Designing a minibinder against a nucleotide modification associated domain

How does a small helical protein grip a surface made largely of loops, where greasy side chains lie among charges and exposed backbone? A binder must cover the nonpolar patches without stranding polar groups away from water. Our target is a nucleotide modification associated domain-containing protein from the Bacteroidota/Chlorobiota group.

Target sequence: MSDRFFLCSTWPLCKTAGGRQAVLKSALPPFVNGMSRREPDLEHPRPAITASSRGRNFAPRLLPGDTVLYTTTKGRWGEVRAPHWRLLGALVVRETFGTHEAAARDYRQRGHRLPSNLVVDGNAPLPVPLTLHHGRLHTDEWDAVCRERAAACGAVAVCEAYAVDLFAPPVLTQDLMLAVFGTVPNTRTPPEISEAQADRLLDLARPASDWRRAA

Starting binder, 93 residues: MDDELVEDAVELAAALRDRYGSKTELVQAVVEALRAERPEYRRRPKTELLKLAFVVVYLLRGGTAEEVKERLRRIDPFELYRQIIERIIDGAE

Here is the predicted structure of the unmutated complex.
């Protein structure tokens, strides 16, 4: 099967004032994705990557064996005042599906709860107090967008999660990104990266050998 | 906070920490173990158990179970949770 590596990013809950309040009020990990359909849902041991982010440019191209490293979008957190990124974890694709319904059937047949980003009956979006819109009047506008995206492209990659840290993820400075990649990568179309580049990032994520790489 | 609950949380986190490669999974596992430990813990709001489990896991990375128990006898775990989260997000203090 595939042995490719990709670099992708997600908007963390703690990036906004509303999300910070959601973290404090509801004891959420600060660095979960901020939306009502968390893309991806990194609290789930088998996260799903969907076309809700990046449309046809990412999820439908993923194959079993692909590894996706997730970072935050650029922000400022903790004691590092310069803009930077945080390494959230790695997802290894295990199975792919053509619809959210097919993926949800597989989760249910295995006795697993659904990740929040599957747009299917019986899987309502997370309530507003758990999102970056905490304290605001909620409308259906965003979940209507999520439903439209799922209808337009139903590709789902069901993954296993490795080296996930949503509380104090390692800092990826601009200097580190330049040293590893030769540039600051643009993740709007998630780039393929080398195994060596992925390993350099993952060595930051844990004490030696916590991460289990596919050989 | 109930001293028994805090001590149980520390003991469970110490016993479980090598079974999970993800801190997020470990925090979730400690909450579920607490809920299984005593009926009165199941009646507590899940957010309280999550805050306690997070603080315990966070402190165990830099100390022994006994050091963590002693610290949590002196400091309210919920106030410590708030301080740690604010440091993680804002870098305060």
């Amino acid at each position: 099967m595939s042995d490719r590596f990709f670099l992708c990013s997600t908007w963390p809950l703690c990036k906004t004032a509303g999300g910070r309040q959601a973290v404090l009020k509801s004891a959420l990990p600060p660095f979960v994705n901020g939306m009502s359909r968390r893309e991806p849902d990194l609290e789930h041991p088998r996260p799903a990557i969907t076309a809700s982010s990046r449309g046809r440019n990412f999820a439908p191209r993923l194959l079993p064996g692909d590894t996706v490293l997730y970072t935050t979008t650029k922000g400022r957190w903790g004691e590092v005042r310069a803009p930077h990124w945080r390494l959230l974890g790695a997802l290894v694709v295990r199975e792919t599906f053509g619809t959210h319904e097919a993926a949800a059937r597989d989760y249910r047949q295995r006795g697993h709860r659904l990740p929040s980003n599957l747009v299917v009956d019986g899987n309502a979006p997370l309530p507003v107090p758990l999102t970056l819109h905490h304290g605001r009047l909620h409308t259906d506008e965003w979940d209507a967008v999520c439903r439209e995206r799922a209808a337009a492209c139903g590709a789902v990659a069901v993954c296993e999660a490795y080296a996930v840290d949503l509380f104090a993820p390692p800092v990826l400075t601009q200097d580190l990104m330049l040293a590893v990649f030769g540039t600051v990568p643009n993740t709007r179309t998630p780039p393929e990266i080398s195994e060596a580049q992925a390993d350099r990032l993952l060595d930051l994520a844990r004490p030696a050998s916590d991460w289990r790489r596919a050989a | 906070m109930d001293d028994e609950l805090v001590e149980d949380a520390v003991e469970l986190a110490a016993a479980l920490r090598d079974r999970y490669g993800s801190k997020t999974e470990l925090v979730q596992a400690v909450v579920e173990a607490l809920r299984a430990e005593r009926p009165e813990y199941r009646r507590r709001p899940k957010t309280e158990l999550l805050k306690l489990a997070f603080v315990v896991v966070y402190l165990l990375r830099g100390g022994t179970a006994e050091e963590v128990k002693e610290r949590l006898r002196r400091i309210d775990p919920f106030e410590l949770y708030r301080q740690i989260i604010e440091r993680i997000i804002d870098g305060a203090e």

Every structure and change in binding here comes from a prediction model's assessment of the interface, not from measurement. Each trial edits the best binder so far, called the parent, and is compared with it.

1. Problem: What happens if we change glutamine 28 to aspartate, isoleucine 88 to valine and aspartate 90 to isoleucine? Gln28 grazes target Glu43, Ile88 touches target Phe167 and shares a backbone hydrogen bond with target Gly78, and Asp90 forms a salt bridge with target Arg20. Solution: The edits are predicted to weaken binding. Asp28 brings negative charge near Glu43, Val88 only brushes Gly78, and Ile90 rests against Arg20. Repulsion and lost packing are plausible causes, though we cannot separate them.

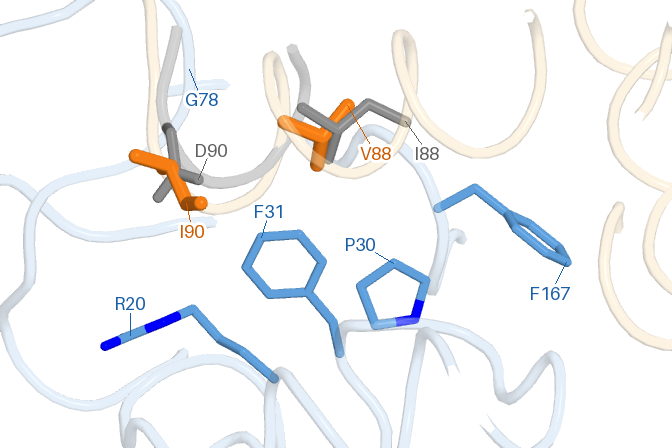
Isoleucine 88 to valine and aspartate 90 to isoleucine near target Arg20, Gly78 and Phe167, with old side chains gray, new ones orange and target residues blue. The close-ups each come from a single predicted structure, whose polar contacts are dashed; a bond that most other predictions lack is treated as absent in the text.

2. Problem: Binder Tyr81 hydrogen-bonds to the backbone of target Val23 and lies against target Leu24 and Ala27, while binder Ile88 meets target Gly78 and Phe167. What follows from changing tyrosine 81 to leucine and isoleucine 88 to tryptophan? Solution: By the model, this variant is far less likely to bind. It cannot be placed reliably, so we have no new contacts to read. Leucine lacks the hydroxyl, and tryptophan may be too bulky.

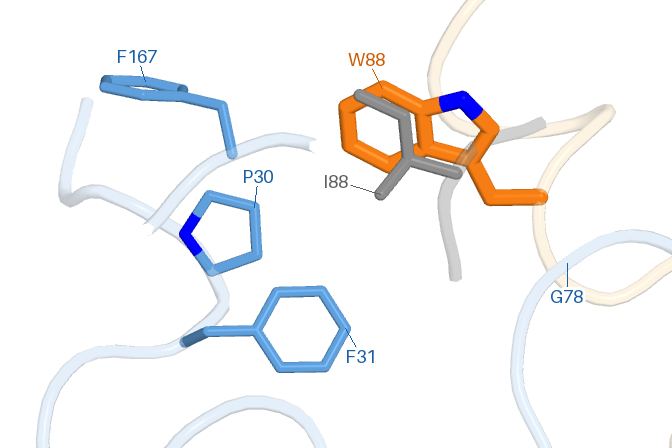
Isoleucine 88 to tryptophan, overlaid on the parent's pose near target Phe31, Gly78 and Phe167.

3. Problem: Suppose we change serine 22 to lysine, glutamate 25 to histidine and isoleucine 89 to tyrosine. The first two skim target Val164 and Pro45, respectively; Ile89 nestles among target Cys14, Arg20 and Pro30, with a backbone bond to target Gly78. What do you expect? Solution: Binding is predicted to be severely impaired, and no trustworthy arrangement emerges. Perhaps the space around Ile89 cannot hold an aromatic ring.

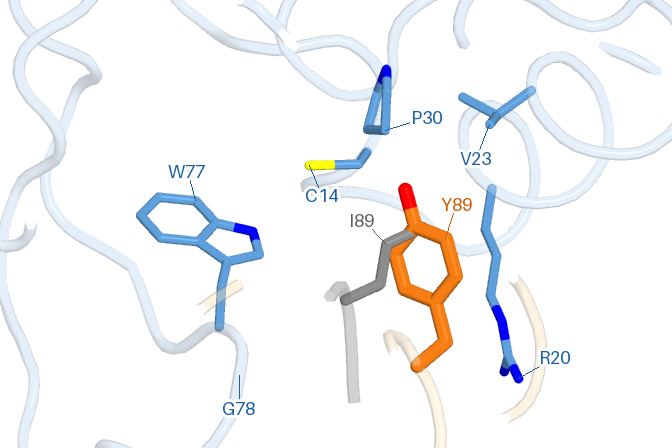
Isoleucine 89 to tyrosine, overlaid on the parent's pose near target Cys14, Arg20 and Pro30.

4. Problem: What about tyrosine 81 to glutamate with isoleucine 89 to valine? Tyr81 covers target Leu24 and Ala27, and Ile89 reaches target Cys14, Arg20 and Pro30. Solution: The pair is predicted to be very harmful. The binder's placement is uncertain, but a charge against nonpolar residues and a shorter side chain at 89 could both undermine this helix's grip.

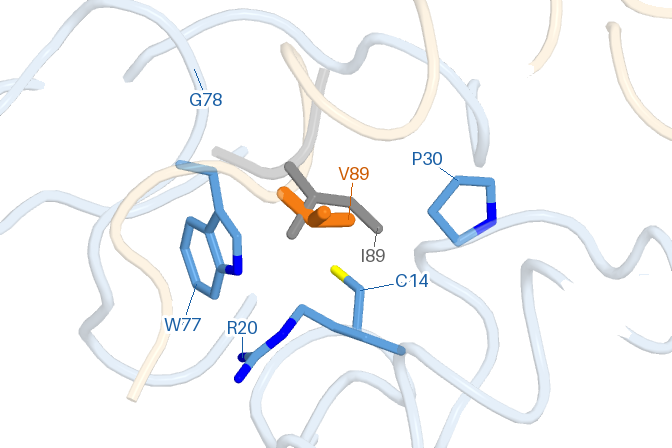
Isoleucine 89 to valine, with target Cys14, Arg20 and Pro30.

5. Problem: Binder Gln28 scarcely reaches target Glu43, and binder Thr47 leans on target Ser26. How do glutamine 28 to asparagine and threonine 47 to isoleucine fare? Solution: They are predicted to weaken binding greatly. Asn28 has no lasting contact, while Ile47 touches target Ser26 and Ala27. The binder shifts, separating its Ile85 from target Val23 and its Asp90 from target Arg20. A local gain in packing may come at the expense of the overall fit.

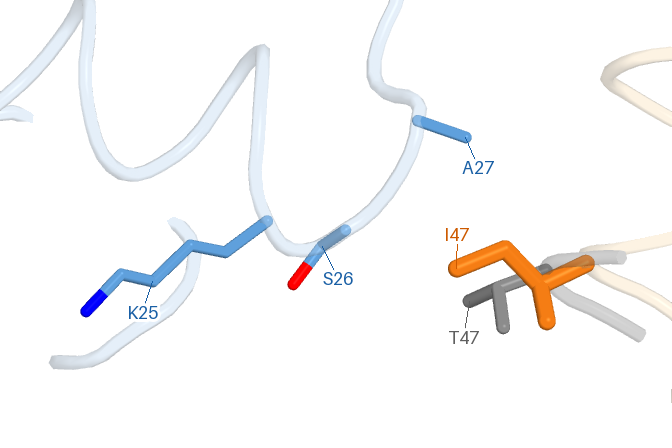
Threonine 47 to isoleucine, beside target Lys25, Ser26 and Ala27.

6. Problem: Binder Phe54 lies against target Phe167, and binder Asp90 pairs with target Arg20. What if we change phenylalanine 54 to arginine and aspartate 90 to glycine? Solution: This is predicted to improve binding, and both edits enter the parent. Arg54 keeps the Phe167 contact, adds target Pro29 and hydrogen-bonds to the backbone of target Ala27; Gly90 gives up the salt bridge. The binder shifts, losing some packing on target Ser26 and Ala27, while its Gly21 and Thr24 gain backbone bonds to target Ala163 and Val164. Arginine probably suits this spot because its stem can pack while its tip donates a hydrogen bond, although glycine may contribute too.

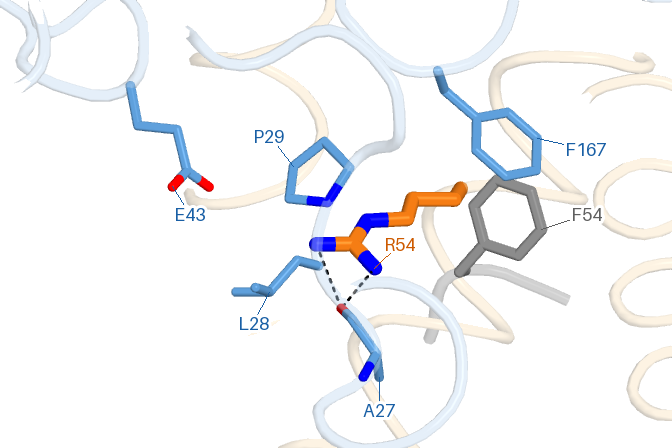
Phenylalanine 54 to arginine, with target Ala27, Pro29 and Phe167.

7. Problem: In the new parent, Asp18 sits near target Asp210, Leu60 brushes target Ala208 and Ser209, and Tyr81 now meets target Phe167. What comes of aspartate 18 to glutamate, leucine 60 to lysine and tyrosine 81 to isoleucine? Solution: Predicted binding weakens sharply, and the model finds no dependable complex. Losing the ring at 81 is one suspect, and lysine might also unsettle the binder's own packing.

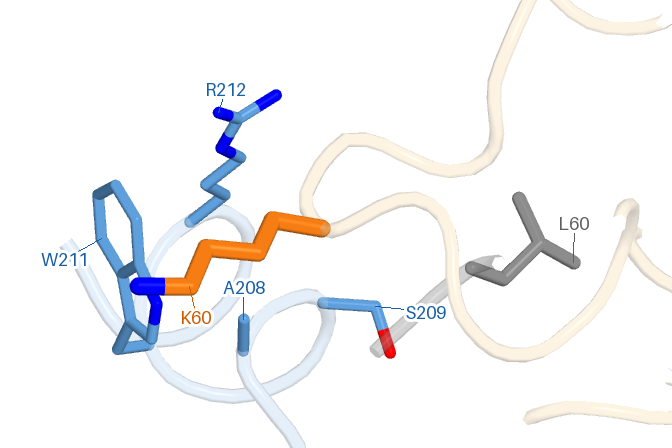
Leucine 60 to lysine, overlaid on the parent's pose near target Ala208 and Ser209.

8. Problem: Binder Lys23 makes a salt bridge with target Asp165 and a backbone bond with target Val164; binder Gln83 has no regular partner on the target. What do lysine 23 to phenylalanine and glutamine 83 to arginine do? Solution: They are predicted to be harmless but no real help, so the parent stays. Phe23 keeps the backbone bond and touches target Asp165 and Phe167, while Arg83 remains unengaged. New packing may offset the loss of the salt bridge and of binder Gly21's backbone bond.

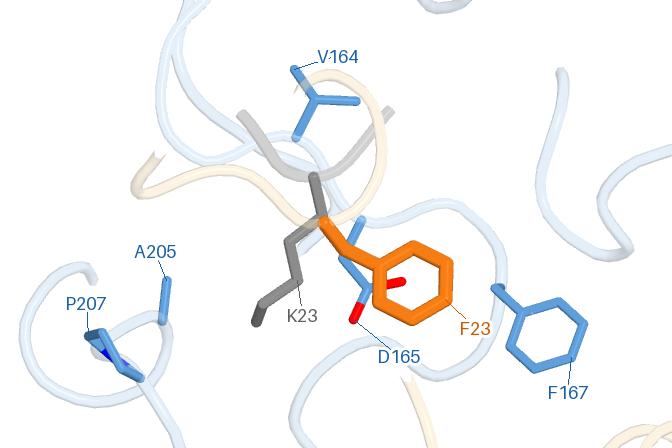
Lysine 23 to phenylalanine, with target Val164, Asp165 and Phe167.

9. Problem: Consider arginine 17 to lysine, glutamate 25 to histidine and tyrosine 81 to methionine. Arg17 lies near target Arg213, Glu25 on target Pro45, and Tyr81 on target Phe167. Which way does it go? Solution: The set is predicted to impair binding. Lys17 makes no stable contact, and His25 adds target Val164 and a hydrogen bond to the backbone of target Leu42. But Met81 merely grazes target Ala27, and binder Ile85 leaves target Pro30. Losses along that helix may outweigh the gains.

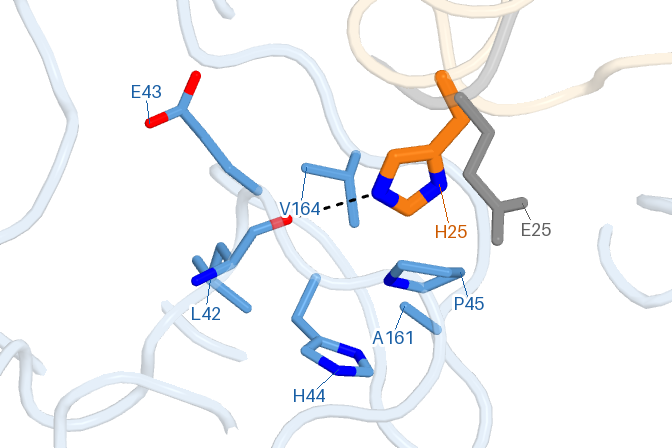
Glutamate 25 to histidine, with target Leu42, Pro45 and Val164.

10. Problem: Binder Asp18 neighbors target Asp210, and binder Arg54 engages target Ala27, Pro29 and Phe167. What if we change aspartate 18 to glutamate and arginine 54 to phenylalanine? Solution: The model makes this variant much less likely to bind. Glu18 gains a backbone hydrogen bond with target Arg212, but Phe54 retains only Phe167. The binder moves, and its Gly21 and Lys23 lose their backbone bonds to the target. This suggests that Arg54 helps set the binder's position.

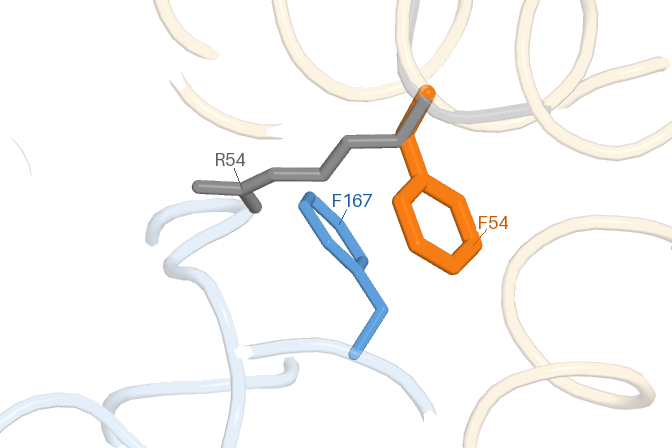
Arginine 54 to phenylalanine beside target Phe167, with the parent overlaid on the variant's pose.

11. Problem: How about arginine 17 to asparagine and arginine 54 to alanine? Arg17 faces the like charge of target Arg213, and Arg54 spans target Ala27, Pro29 and Phe167. Solution: A large weakening of binding is predicted. Asn17 holds nothing on the target, Ala54 touches only Phe167, and the pose shifts. Neither replacement of Arg54 is tested alone, but both point to the value of its reach and hydrogen bond.

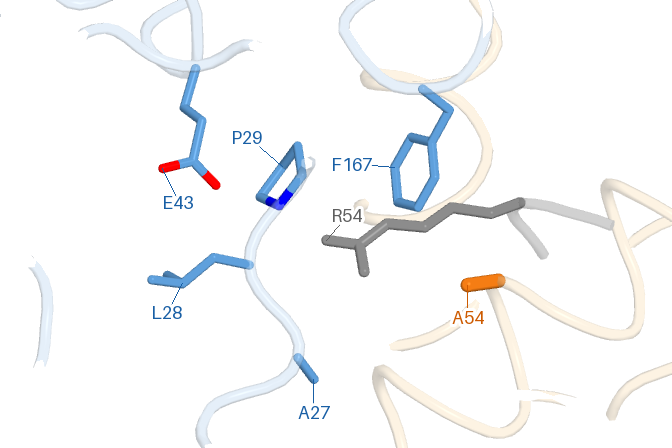
Arginine 54 to alanine, with target Ala27, Pro29 and Phe167.

12. Problem: Binder Asp18 is close to target Asp210, and binder Lys23 holds target Val164 and Asp165. What results from aspartate 18 to arginine with lysine 23 to phenylalanine? Solution: Predicted binding is essentially unchanged, and neither edit is kept. Arg18 rests on target Ala214, and Phe23 again reaches target Phe167 while preserving its backbone bond. The salt bridge at 23 appears replaceable.

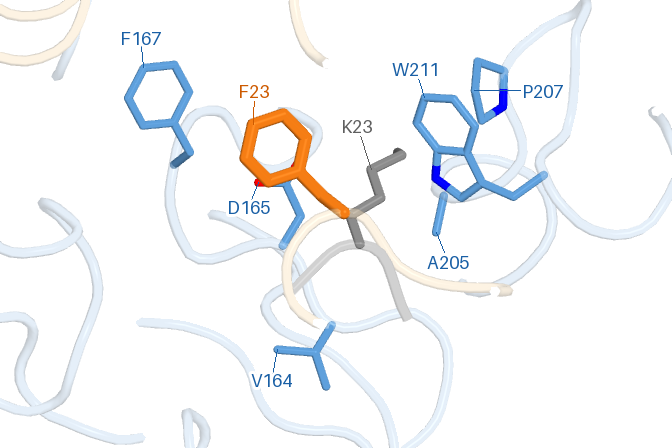
Lysine 23 to phenylalanine, with target Asp165, Phe167 and Trp211.

13. Problem: Take threonine 24 to lysine, glutamate 67 to aspartate and glycine 91 to leucine. Thr24 touches target Glu43 and Val164, bonding to the latter's backbone; Glu67 has no steady contact, and Gly91 skims target Gly78. What is your guess? Solution: Together they are predicted to be strongly harmful. Yet Lys24 keeps those contacts and adds a hydrogen bond to the Glu43 backbone, while Asp67 and Leu91 make no lasting contact. The contacts do not explain this result.

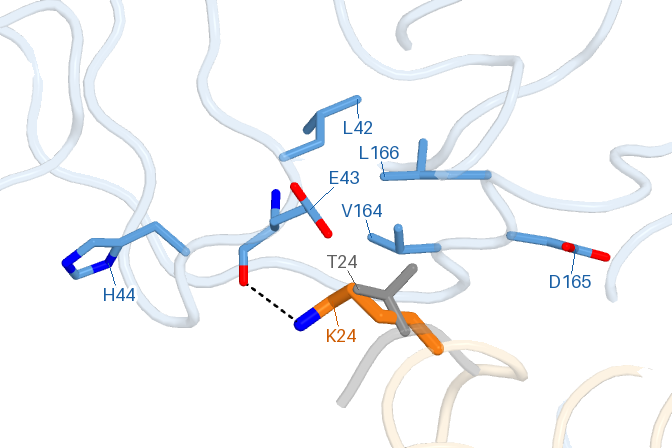
Threonine 24 to lysine, with target Glu43, Val164 and Leu166.

14. Problem: Binder Gly21 shares a backbone bond with target Ala163, binder Glu25 rests on target Pro45, and binder Glu86 has no consistent contact. What do glycine 21 to arginine, glutamate 25 to leucine and glutamate 86 to aspartate bring? Solution: They are predicted to strengthen binding, and all three join the parent. Arg21 keeps the bond and lies against target Tyr162, Leu25 covers Pro45, and Asp86 stays unengaged. Binder Thr24 gains a hydrogen bond to the backbone of target Leu166. Extra packing and a nonpolar partner for proline may both help, but no single edit can claim the credit.

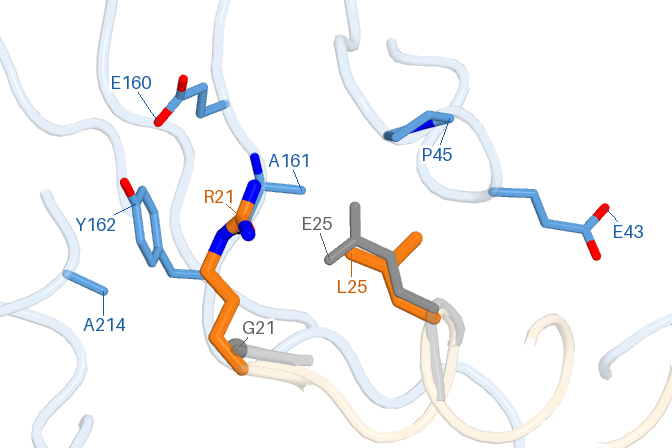
Glycine 21 to arginine and glutamate 25 to leucine, with target Pro45 and Tyr162.

15. Problem: Binder Arg21 meets target Tyr162 and Ala163, and binder Ile89 sits among target Cys14, Arg20 and Pro30. What happens with arginine 21 to lysine and isoleucine 89 to glutamate? Solution: The variant is less likely to bind, by the model, so the parent stands. Lys21 preserves both contacts, but Glu89 keeps only Arg20, without a salt bridge, and binder Thr24 loses its bond to target Leu166. Lost nonpolar packing at 89 is a reasonable explanation.

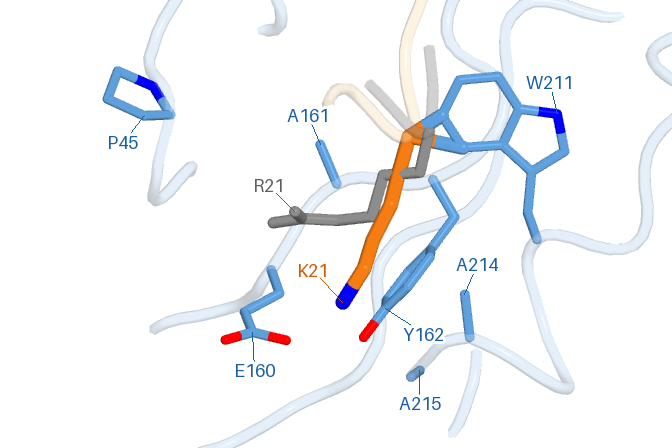
Arginine 21 to lysine, with target Glu160, Tyr162 and Trp211.

The best design comes from trial 14 and is predicted to bind far better than the start. It carries glycine 21 to arginine, glutamate 25 to leucine, phenylalanine 54 to arginine, glutamate 86 to aspartate and aspartate 90 to glycine.

Final sequence: MDDELVEDAVELAAALRDRYRSKTLLVQAVVEALRAERPEYRRRPKTELLKLARVVVYLLRGGTAEEVKERLRRIDPFELYRQIIDRIIGGAE

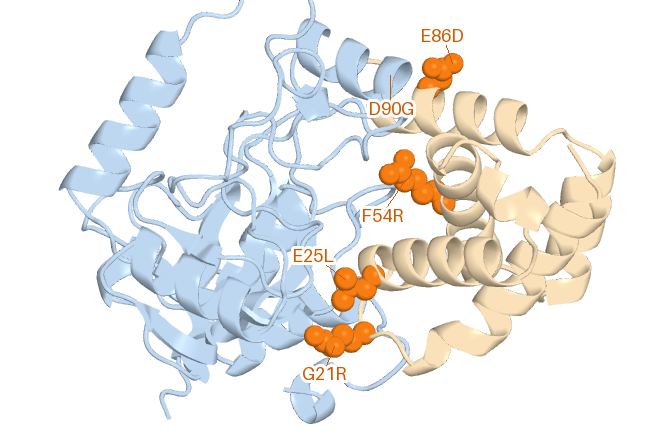
The final complex, with the target pale blue, the binder pale orange and side chains that differ from the start as orange spheres.

What, then, does this target want? The predictions favor nonpolar cover for its Phe167, supplied by binder Tyr58, Tyr81, Ile84 and Ile85. They also favor arginine at binder position 54, which can pack there while bonding to the backbone of target Ala27. Isoleucine appears to suit binder positions 88, against target Phe31 and Ala168, and 89, against target Cys14, Arg20 and Pro30. Alongside, the favored design uses its residues 21, 23 and 24 to bond with the backbone of target Ala163, Val164 and Leu166, with a long side chain at 21 on target Tyr162 and leucine at 25 on target Pro45.

The starting salt bridges seem dispensable. Since the edits come in groups, the cautions are inferences: the predictions disfavor replacing binder Tyr81 or Arg54, resizing Ile88 or Ile89, charging position 89, or placing an acid at position 28 beside target Glu43.